The target is a nucleotidyltransferase domain-containing protein from Bacillales, and the sequence used here may be just one domain of it.

Target sequence: MITLLRGSVNNLKKENVLYSNLDFYLFGSLLYTNSPNDIDLIIVYNKDKISIQDILLLRKHLYCSFFNEFKITLDITLLTKQEEKSLNFIQTEKAISLL

Starting nanobody, with residues numbered sequentially along the chain: QVQLVETGGGSVQAGDSLTLSCAASERTFSDYNVGWYRQVPGKEREPVAALLAFGGSRNYADSVEGRFTISRDNAKNTMYLRMSSLKPEDTAVYYCAATRDFYILLKYAYWGQGTQVTVSS

Modelled complex:
């Protein structure tokens, strides 16, 4: 599962510069079980490069695409770089980078 | 069907500026996500810049950040790539691309034929 997710993110980043400005992290039950109901994904973005309207649309596209193509349900948390700095969510949740 | 036509390519010296244009046949071009790509012969085509329709976000490859600007004029159904401080490594065929599909990952459905940019030392 993790290898599939890393491969998918890497392909997105190669195809469109929008994705190369995003940081993707995996957390939650997938790290500890073989059969999670949902895949917990964090996307950290720079609000000076990607507007809130565009990142919300991107989240919807990713959710629908992964469900339609892989039957994977993504639970996507969006954080700006500043929000992550303030909350330290990645370290607290022991999230792993998908790059 | 959307037809895209690039113009504005040519030969320039390092440090010069050049603006590429991409004219679209579709009158509602403002609804399209648009992008610029470039390809050096023998290498894979690489993304250069993107401009999203909905929120207007603009994104650039690291190699061109601060030097290139993507924009559009919806009244003229035309998008642009303004390239400044050009370097010999910017030499490539430049392609414009567009898509309207909001439910598929930002995959461009329509492509221009390309315009050559050559930057000499």
């Amino acid at each position: 599962m993790i290898t599939l997710l890393r491969g998918s993110v890497n392909n997105l980043k190669k195809e469109n510069v929008l994705y190369s400005n995003l940081d993707f992290y995996l957390f939650g039950s997938l790290l500890y079980t073989n059969s999670p109901n949902d895949i917990d994904l964090i996307i950290v973005y720079n609000k000076d490069k990607i507007s809130i309207q565009d990142i919300l649309l991107l989240r919807k596209h990713l959710y629908c695409s992964f469900f339609n193509e892989f039957k994977i349900t993504l639970d996507i948390t969006l954080l700006t770089k500043q929000e992550e700095k303030s909350l330290n969510f990645i370290q607290t949740e022991k999230a792993i980078s998908l790059l | 069907q959307v037809q895209l036509v690039e113009t504005g390519g040519g030969s320039v010296q390092a440090g010069d500026s050049l603006t590429l244009s991409c004219a679209a046949s579709e009158r509602t071009f403002s609804d399209y996500n648009v992008g610029w790509y470039r390809q050096v012969p023998g290498k894979e085509r690489e993304p250069v810049a993107a401009l999203l329709a909905f929120g207007g976000s603009r994104n650039y490859a690291d190699s061109v950040e601060g030097r290139f600007t993507i924009s559009r004029d919806n009244a003229k159904n035309t998008m642009y790539l303004r390239m400044s401080s050009l370097k010999p490594e910017d030499t490539a065929v430049y392609y414009c691309a567009a898509t309207r599909d909001f439910y598929i990952l930002l995959k461009y459905a329509y492509w221009g034929q390309g315009t050559q940019v050559t930057v000499s030392s």

Every structure and every ranking below is computed, not measured, so read each effect on binding as a model's prediction.

The first mutant combines two neighboring mutations in CDR2, Phe54 to Gly and Gly55 to Leu. It ranks lower than the incumbent, which here is the starting design. In the incumbent, the nanobody's Phe54 packs against the target's Gln53 and Leu57, while the backbone of Gly55 hydrogen-bonds to the target's Asp54. The model finds no reliable placement for the mutant, so its new contacts are unknown. Removing the large aromatic side chain at 54 probably costs hydrophobic contact, but the two mutations can't be separated.

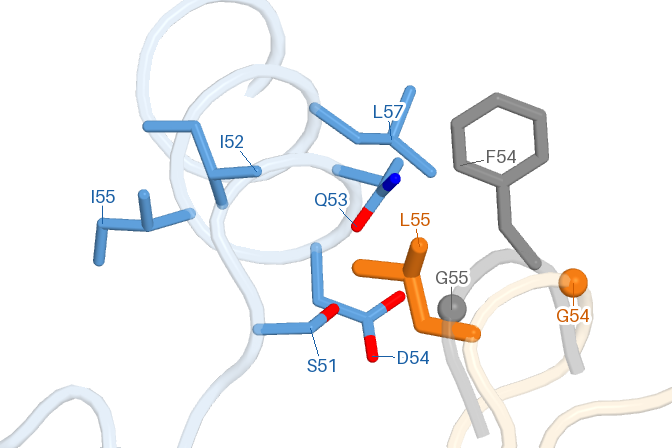
Phe54 to Gly and Gly55 to Leu, with the mutant laid onto the earlier design's pose, near target residues Gln53, Asp54 and Leu57; old side chains are gray, new ones orange and target residues blue. Only one of the repeated predictions is pictured each time, with dashes for its possible hydrogen bonds; the text follows the consensus of the predictions, so the two can differ.

The next mutant moves to CDR3, with Phe102 to Gly and Leu105 to Pro. It ranks level with the incumbent. Phe102 packs on the target's Leu57 and His61, and its backbone hydrogen-bonds to His61. Gly102 keeps the backbone bond but has no side chain to pack. Leu105 only grazes the target, and so does Pro105. Nearby, the nanobody's Ile104 now packs on His61, which may make up for some of the lost aromatic contact.

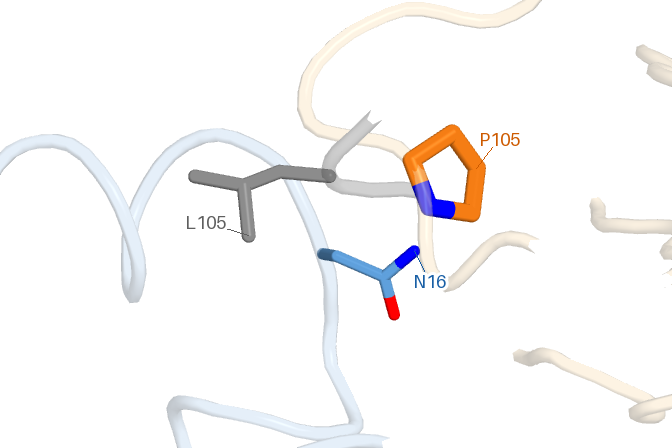
Leu105 to Pro, with the old binder laid onto the new pose, near the target's Asn16.

Gly55 to Phe in CDR2 is then paired with Leu106 to Ser in CDR3. By the model, this mutant is less likely to bind than the incumbent. Phe55 does pack on the target's Gln53, Asp54 and Leu57, but the backbone hydrogen bond from position 55 to Asp54 is gone, and neighboring Phe54 no longer packs on Gln53. In CDR3, Leu106 packs on the target's Asn16, whereas Ser106 makes only slight contact. Serine is smaller and more polar than leucine, which may contribute, though neither mutation was tested alone.

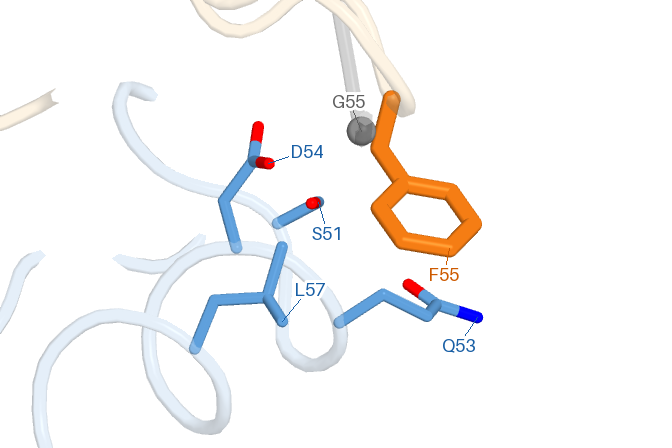
Gly55 to Phe, near target residues Ser51, Gln53, Asp54 and Leu57.

Another CDR2 pair follows: Gly55 to Asn and Gly56 to His. The prediction puts this mutant far behind the incumbent. Both glycines hydrogen-bond through their backbones to the target's Asp54, and the model can't place the mutant with any confidence. Any side chain is bulkier than glycine's, so crowding is a plausible cause, but it can't be assigned to one position.

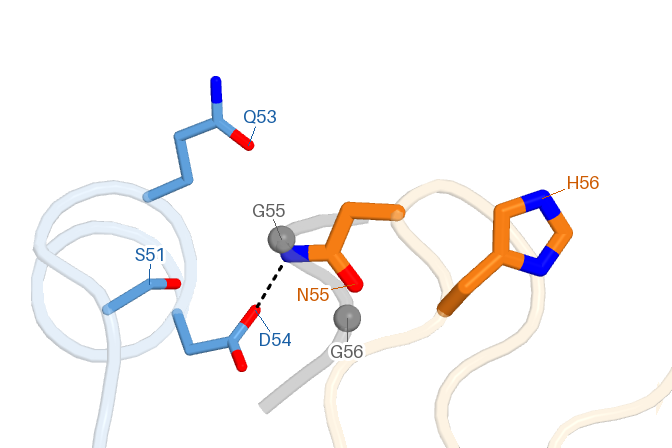
Gly55 to Asn and Gly56 to His, near target residues Ser51, Gln53 and Asp54.

A single mutation in CDR3 comes next, Tyr108 to Arg. It is predicted to diminish binding. Tyr108 hydrogen-bonds to the target's Asn16, while Arg108 finds no lasting partner on the target. Over in CDR2, Ser57 also stops packing on Asp54. Arginine swaps an aromatic ring for a flexible positive charge, and nothing in the modelled contacts appears to repay that exchange.

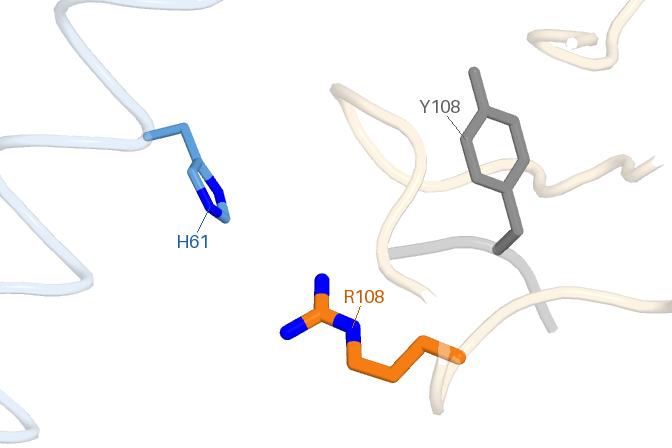
Tyr108 to Arg, with the old binder laid onto the new pose, near the target's His61.

The same position is then changed more gently, Tyr108 to Phe. This mutation looks harmless: the mutant and the incumbent rank about equally. Phenylalanine keeps the ring but lacks the hydroxyl, so the hydrogen bond to the target's Asn16 disappears and only light contact remains. Elsewhere the contacts shuffle. Ile104 gains packing on the target's Leu57 and Leu106 gains it on His61, while Asn59 loses its hydrogen bond to Asn21 and Phe102 its packing on Leu57. Set beside the arginine mutant, this suggests that an aromatic side chain matters more here than the hydroxyl.

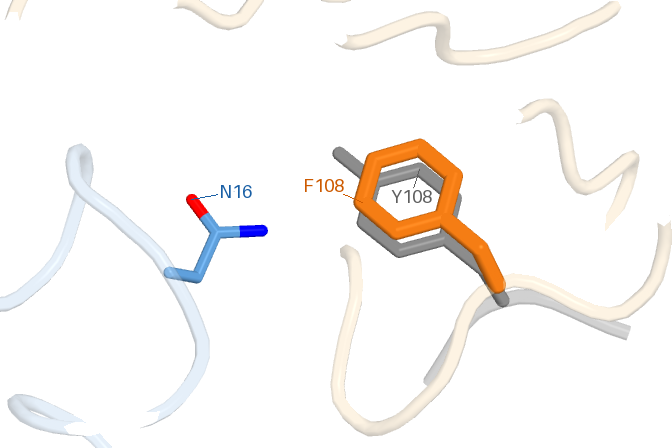
Tyr108 to Phe, near the target's Asn16.

Back in CDR2, Leu52 to Glu is combined with Gly55 to Tyr. This mutant ranks much lower than the incumbent. Leu52 packs on the target's Leu18 and Asp54, and Gly55 makes its backbone hydrogen bond to Asp54. The mutant has no dependable pose. Glutamate would bring a negative charge to a spot beside a leucine and a negatively charged aspartate, a likely mismatch, but the tyrosine may share the blame.

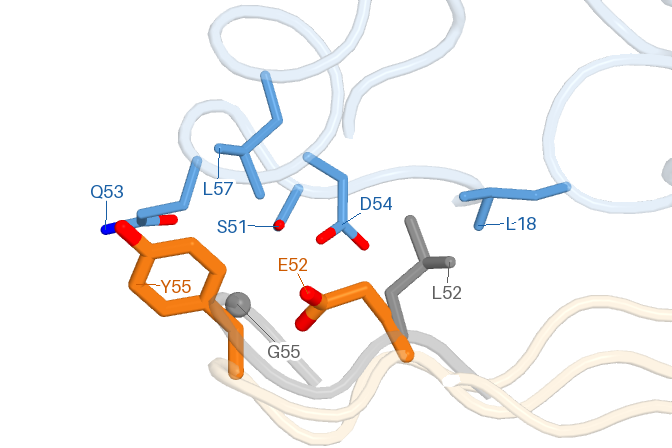
Leu52 to Glu and Gly55 to Tyr, near target residues Leu18, Gln53, Asp54 and Leu57.

In CDR3, Phe102 to Ile is tried together with Tyr108 to Arg. The pair is predicted to be very harmful. Phe102 packs on the target's Leu57 and His61, and Tyr108 hydrogen-bonds to Asn16; the mutant's own contacts can't be read because its placement is uncertain. Tyr108 to Arg alone did less damage against the same incumbent, so Phe102 to Ile seems to add to the harm. The contacts don't show why, especially as glycine at 102 was tolerated alongside another mutation.

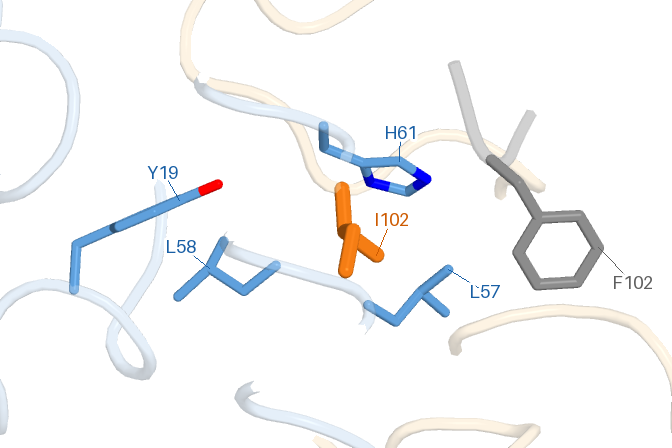
Phe102 to Ile, with the mutant laid onto the earlier design's pose, near target residues Tyr19, Leu57, Leu58 and His61.

Next come Leu106 to Ala and Lys107 to Leu, side by side in CDR3. The mutant comes out behind in the prediction. Leu106 packs on the target's Asn16, and Lys107 lies just within reach of Glu15. No trustworthy pose emerges for the mutant. Alanine offers less hydrophobic surface than leucine, and Leu107 gives up a positive charge near a negative one. Either change could plausibly hurt, and the pair leaves them entangled.

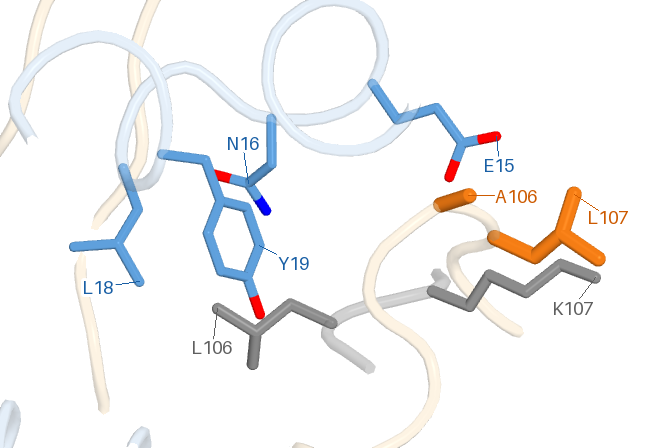
Leu106 to Ala and Lys107 to Leu, with the mutant laid onto the earlier design's pose, near target residues Glu15, Asn16, Leu18 and Tyr19.

Tyr103 to His is a single mutation in CDR3. It ranks higher and becomes the new incumbent. This is not obvious from the contacts: Tyr103 had a backbone hydrogen bond to the target's His61, and His103 holds no steady contact at all. The visible gain is next door, where Leu105 now packs on His61. That may help, but the contacts don't fully account for the improvement.

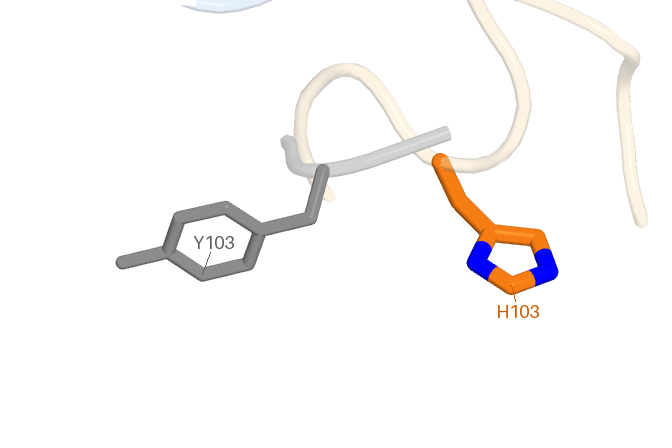
Tyr103 to His, with the old binder laid onto the new pose; no target residue is close enough to be drawn.

Built on that incumbent, the next mutant joins Asn59 to Ile in CDR2 with Ile104 to Pro in CDR3. It is predicted to boost binding and replaces the incumbent. Asn59 packs on the target's Val17 and Leu18 and hydrogen-bonds to Asn21. Ile59 gives up that bond but packs on Val17, Leu18, Asn21 and Ile50. Ile104 had no steady contact, whereas Pro104 packs on His61 and Leu62 and makes a backbone hydrogen bond to Tyr19. Leu105 loses its packing on His61 and Leu62. A greasy side chain at 59 suits its hydrophobic neighbors, but the credit can't be divided between the two mutations.

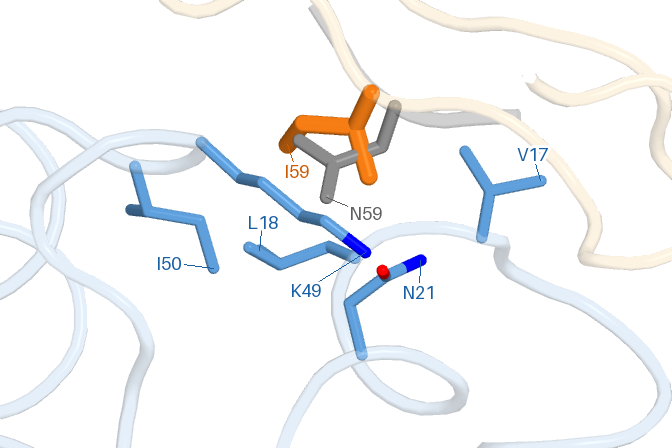
Asn59 to Ile, near target residues Val17, Leu18, Asn21 and Ile50.

Two more CDR3 mutations are then combined, Phe102 to Asp and Lys107 to Arg. The mutant comes out ahead in the prediction and is the new incumbent. Phe102 had been packing on the target's Leu18, Leu57, Leu58 and His61, and Asp102 merely brushes His61. Lys107 had no steady partner, while Arg107 forms a salt bridge with Glu15. The loop also resettles: the backbones of Asp101 and Leu105 now hydrogen-bond to His61, and that of Leu105 to Tyr19 as well, while Pro104 loses its contacts with Tyr19 and His61. The opposite charges of Arg107 and Glu15 offer a plausible reason, though this mutant alone can't isolate it.

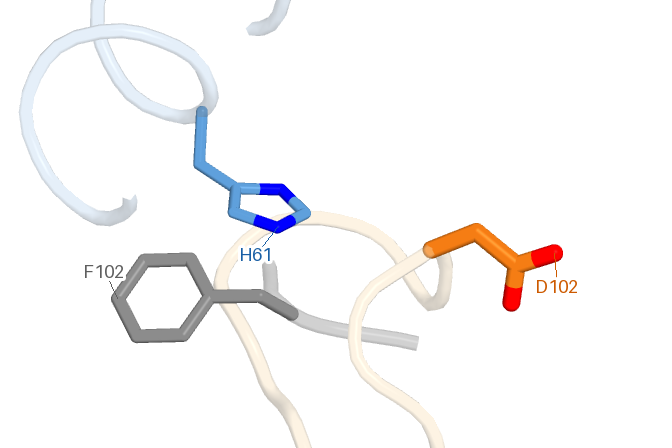
Phe102 to Asp, with the old binder laid onto the new pose, near the target's His61.

Thr28 to Ser in CDR1 is paired with Asp101 to Met in CDR3. The ranking barely moves, and the incumbent stays. Position 28 has no steady contact before or after. Asp101 packs on the target's Leu57 and hydrogen-bonds through its backbone to His61; Met101 keeps only the backbone bond. Phe54 regains packing on Leu57, while Leu105 and Leu106 lose some of theirs. These gains and losses may roughly cancel.

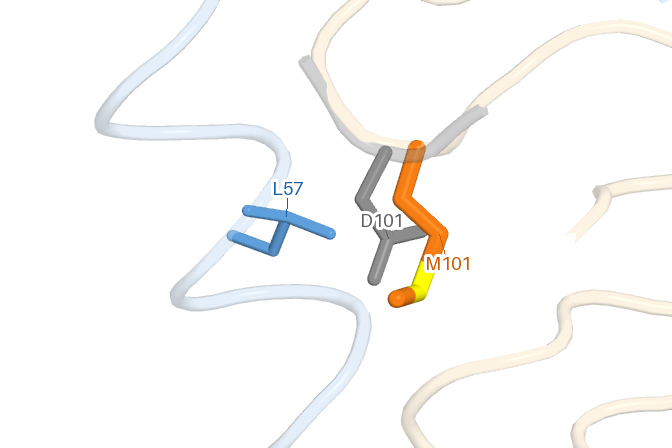
Asp101 to Met, near the target's Leu57.

Arg107 to Lys, alone in CDR3, tests the arginine introduced earlier. This mutant is less likely to bind, by the model. Arg107 forms a salt bridge with the target's Glu15, and Lys107 makes no steady contact despite carrying the same positive charge. Leu106 also stops packing on Leu58. Charge alone therefore seems insufficient here, and the longer arginine appears better able to hold its partner.

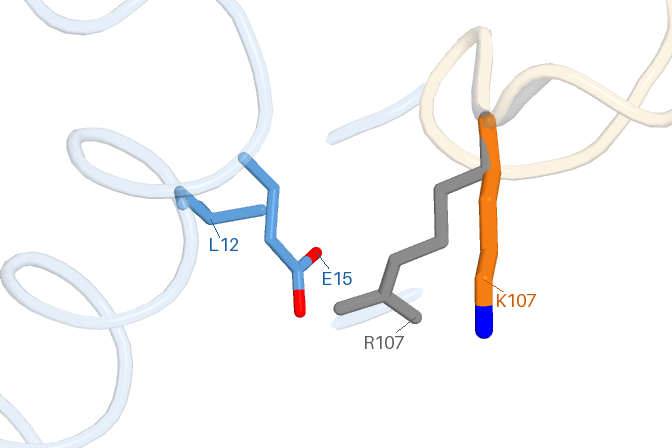
Arg107 to Lys, near target residues Leu12 and Glu15.

In CDR2, Gly56 to Arg is tested by itself. The mutation is predicted to be severely harmful. The backbone of Gly56 hydrogen-bonds to the target's Asp54; Arg56 hardly meets that residue, despite its opposite charge. The neighboring backbone bond from Gly55 to Asp54 vanishes too, along with Phe54's packing on Gln53 and Pro47's on Glu15. A large side chain probably disturbs this tight stretch of contacts.

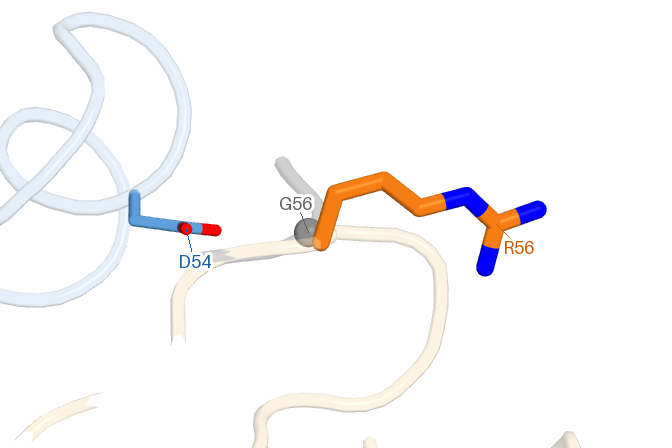
Gly56 to Arg, near the target's Asp54.

Arg100 to Glu, in CDR3, reverses a charge. It leaves the ranking essentially unchanged, so the incumbent stands. Neither Arg100 nor Glu100 has a steady contact with the target, which fits the indifference to so large a chemical change.

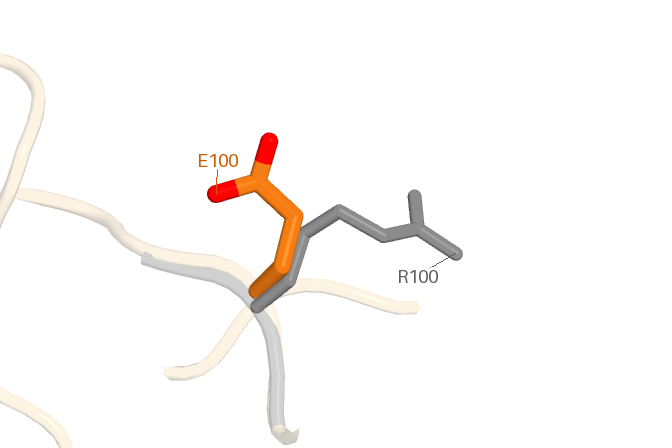
Arg100 to Glu; no target residue is close enough to be drawn.

The overall best is therefore the mutant that introduced Asp102 and Arg107. It also carries Ile59, His103 and Pro104, and it ranks far above the starting design.

Best design: QVQLVETGGGSVQAGDSLTLSCAASERTFSDYNVGWYRQVPGKEREPVAALLAFGGSRIYADSVEGRFTISRDNAKNTMYLRMSSLKPEDTAVYYCAATRDDHPLLRYAYWGQGTQVTVSS

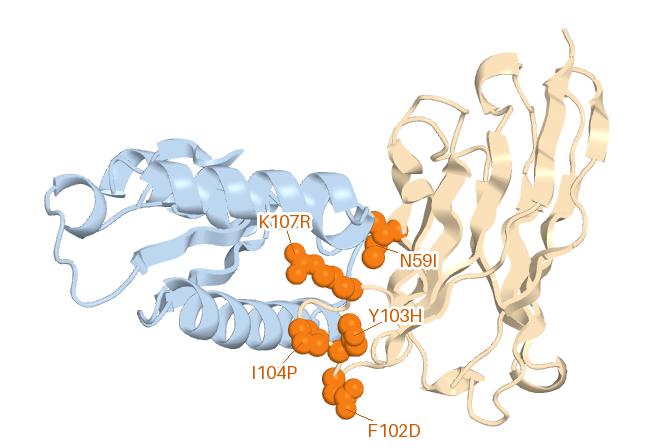
The whole final complex, with the target in pale blue, the binder in pale orange and the side chains that differ from the start as orange spheres.

What does this target want from a binder? The predictions favor a compact CDR2 that keeps glycine at 55 and 56, where the backbone hydrogen-bonds to the target's Asp54. Arginine at 56 is strongly disfavored on its own. Every replacement tried at 55 also ranked lower, though always alongside another mutation. Ser57, never mutated, adds hydrogen bonds to Ser51 and Asp54.

Around that polar center, the model favors hydrophobic side chains. Leu52 packs on Leu18, Phe54 on Gln53, and Ile59 on Val17 and Leu18. In CDR3, Leu105 and Leu106 cover a greasy patch that includes Leu58, His61 and Leu62. Shrinking Leu106 to serine or alanine coincided with lower rankings, again in combined mutants. Position 102 follows no simple rule: glycine and aspartate appeared in mutants that held level or improved, while isoleucine appeared in one that fell sharply.

Charge pays when it has a partner. Arginine at 107 is favored over lysine for reaching Glu15, and the framework's Glu65 pairs with the target's Lys49 in the final model. At 108, keep an aromatic side chain and avoid arginine. Position 100 seems free to vary, since it touches nothing. All of this is what the predictions favor; whether any of these nanobodies truly binds remains unknown.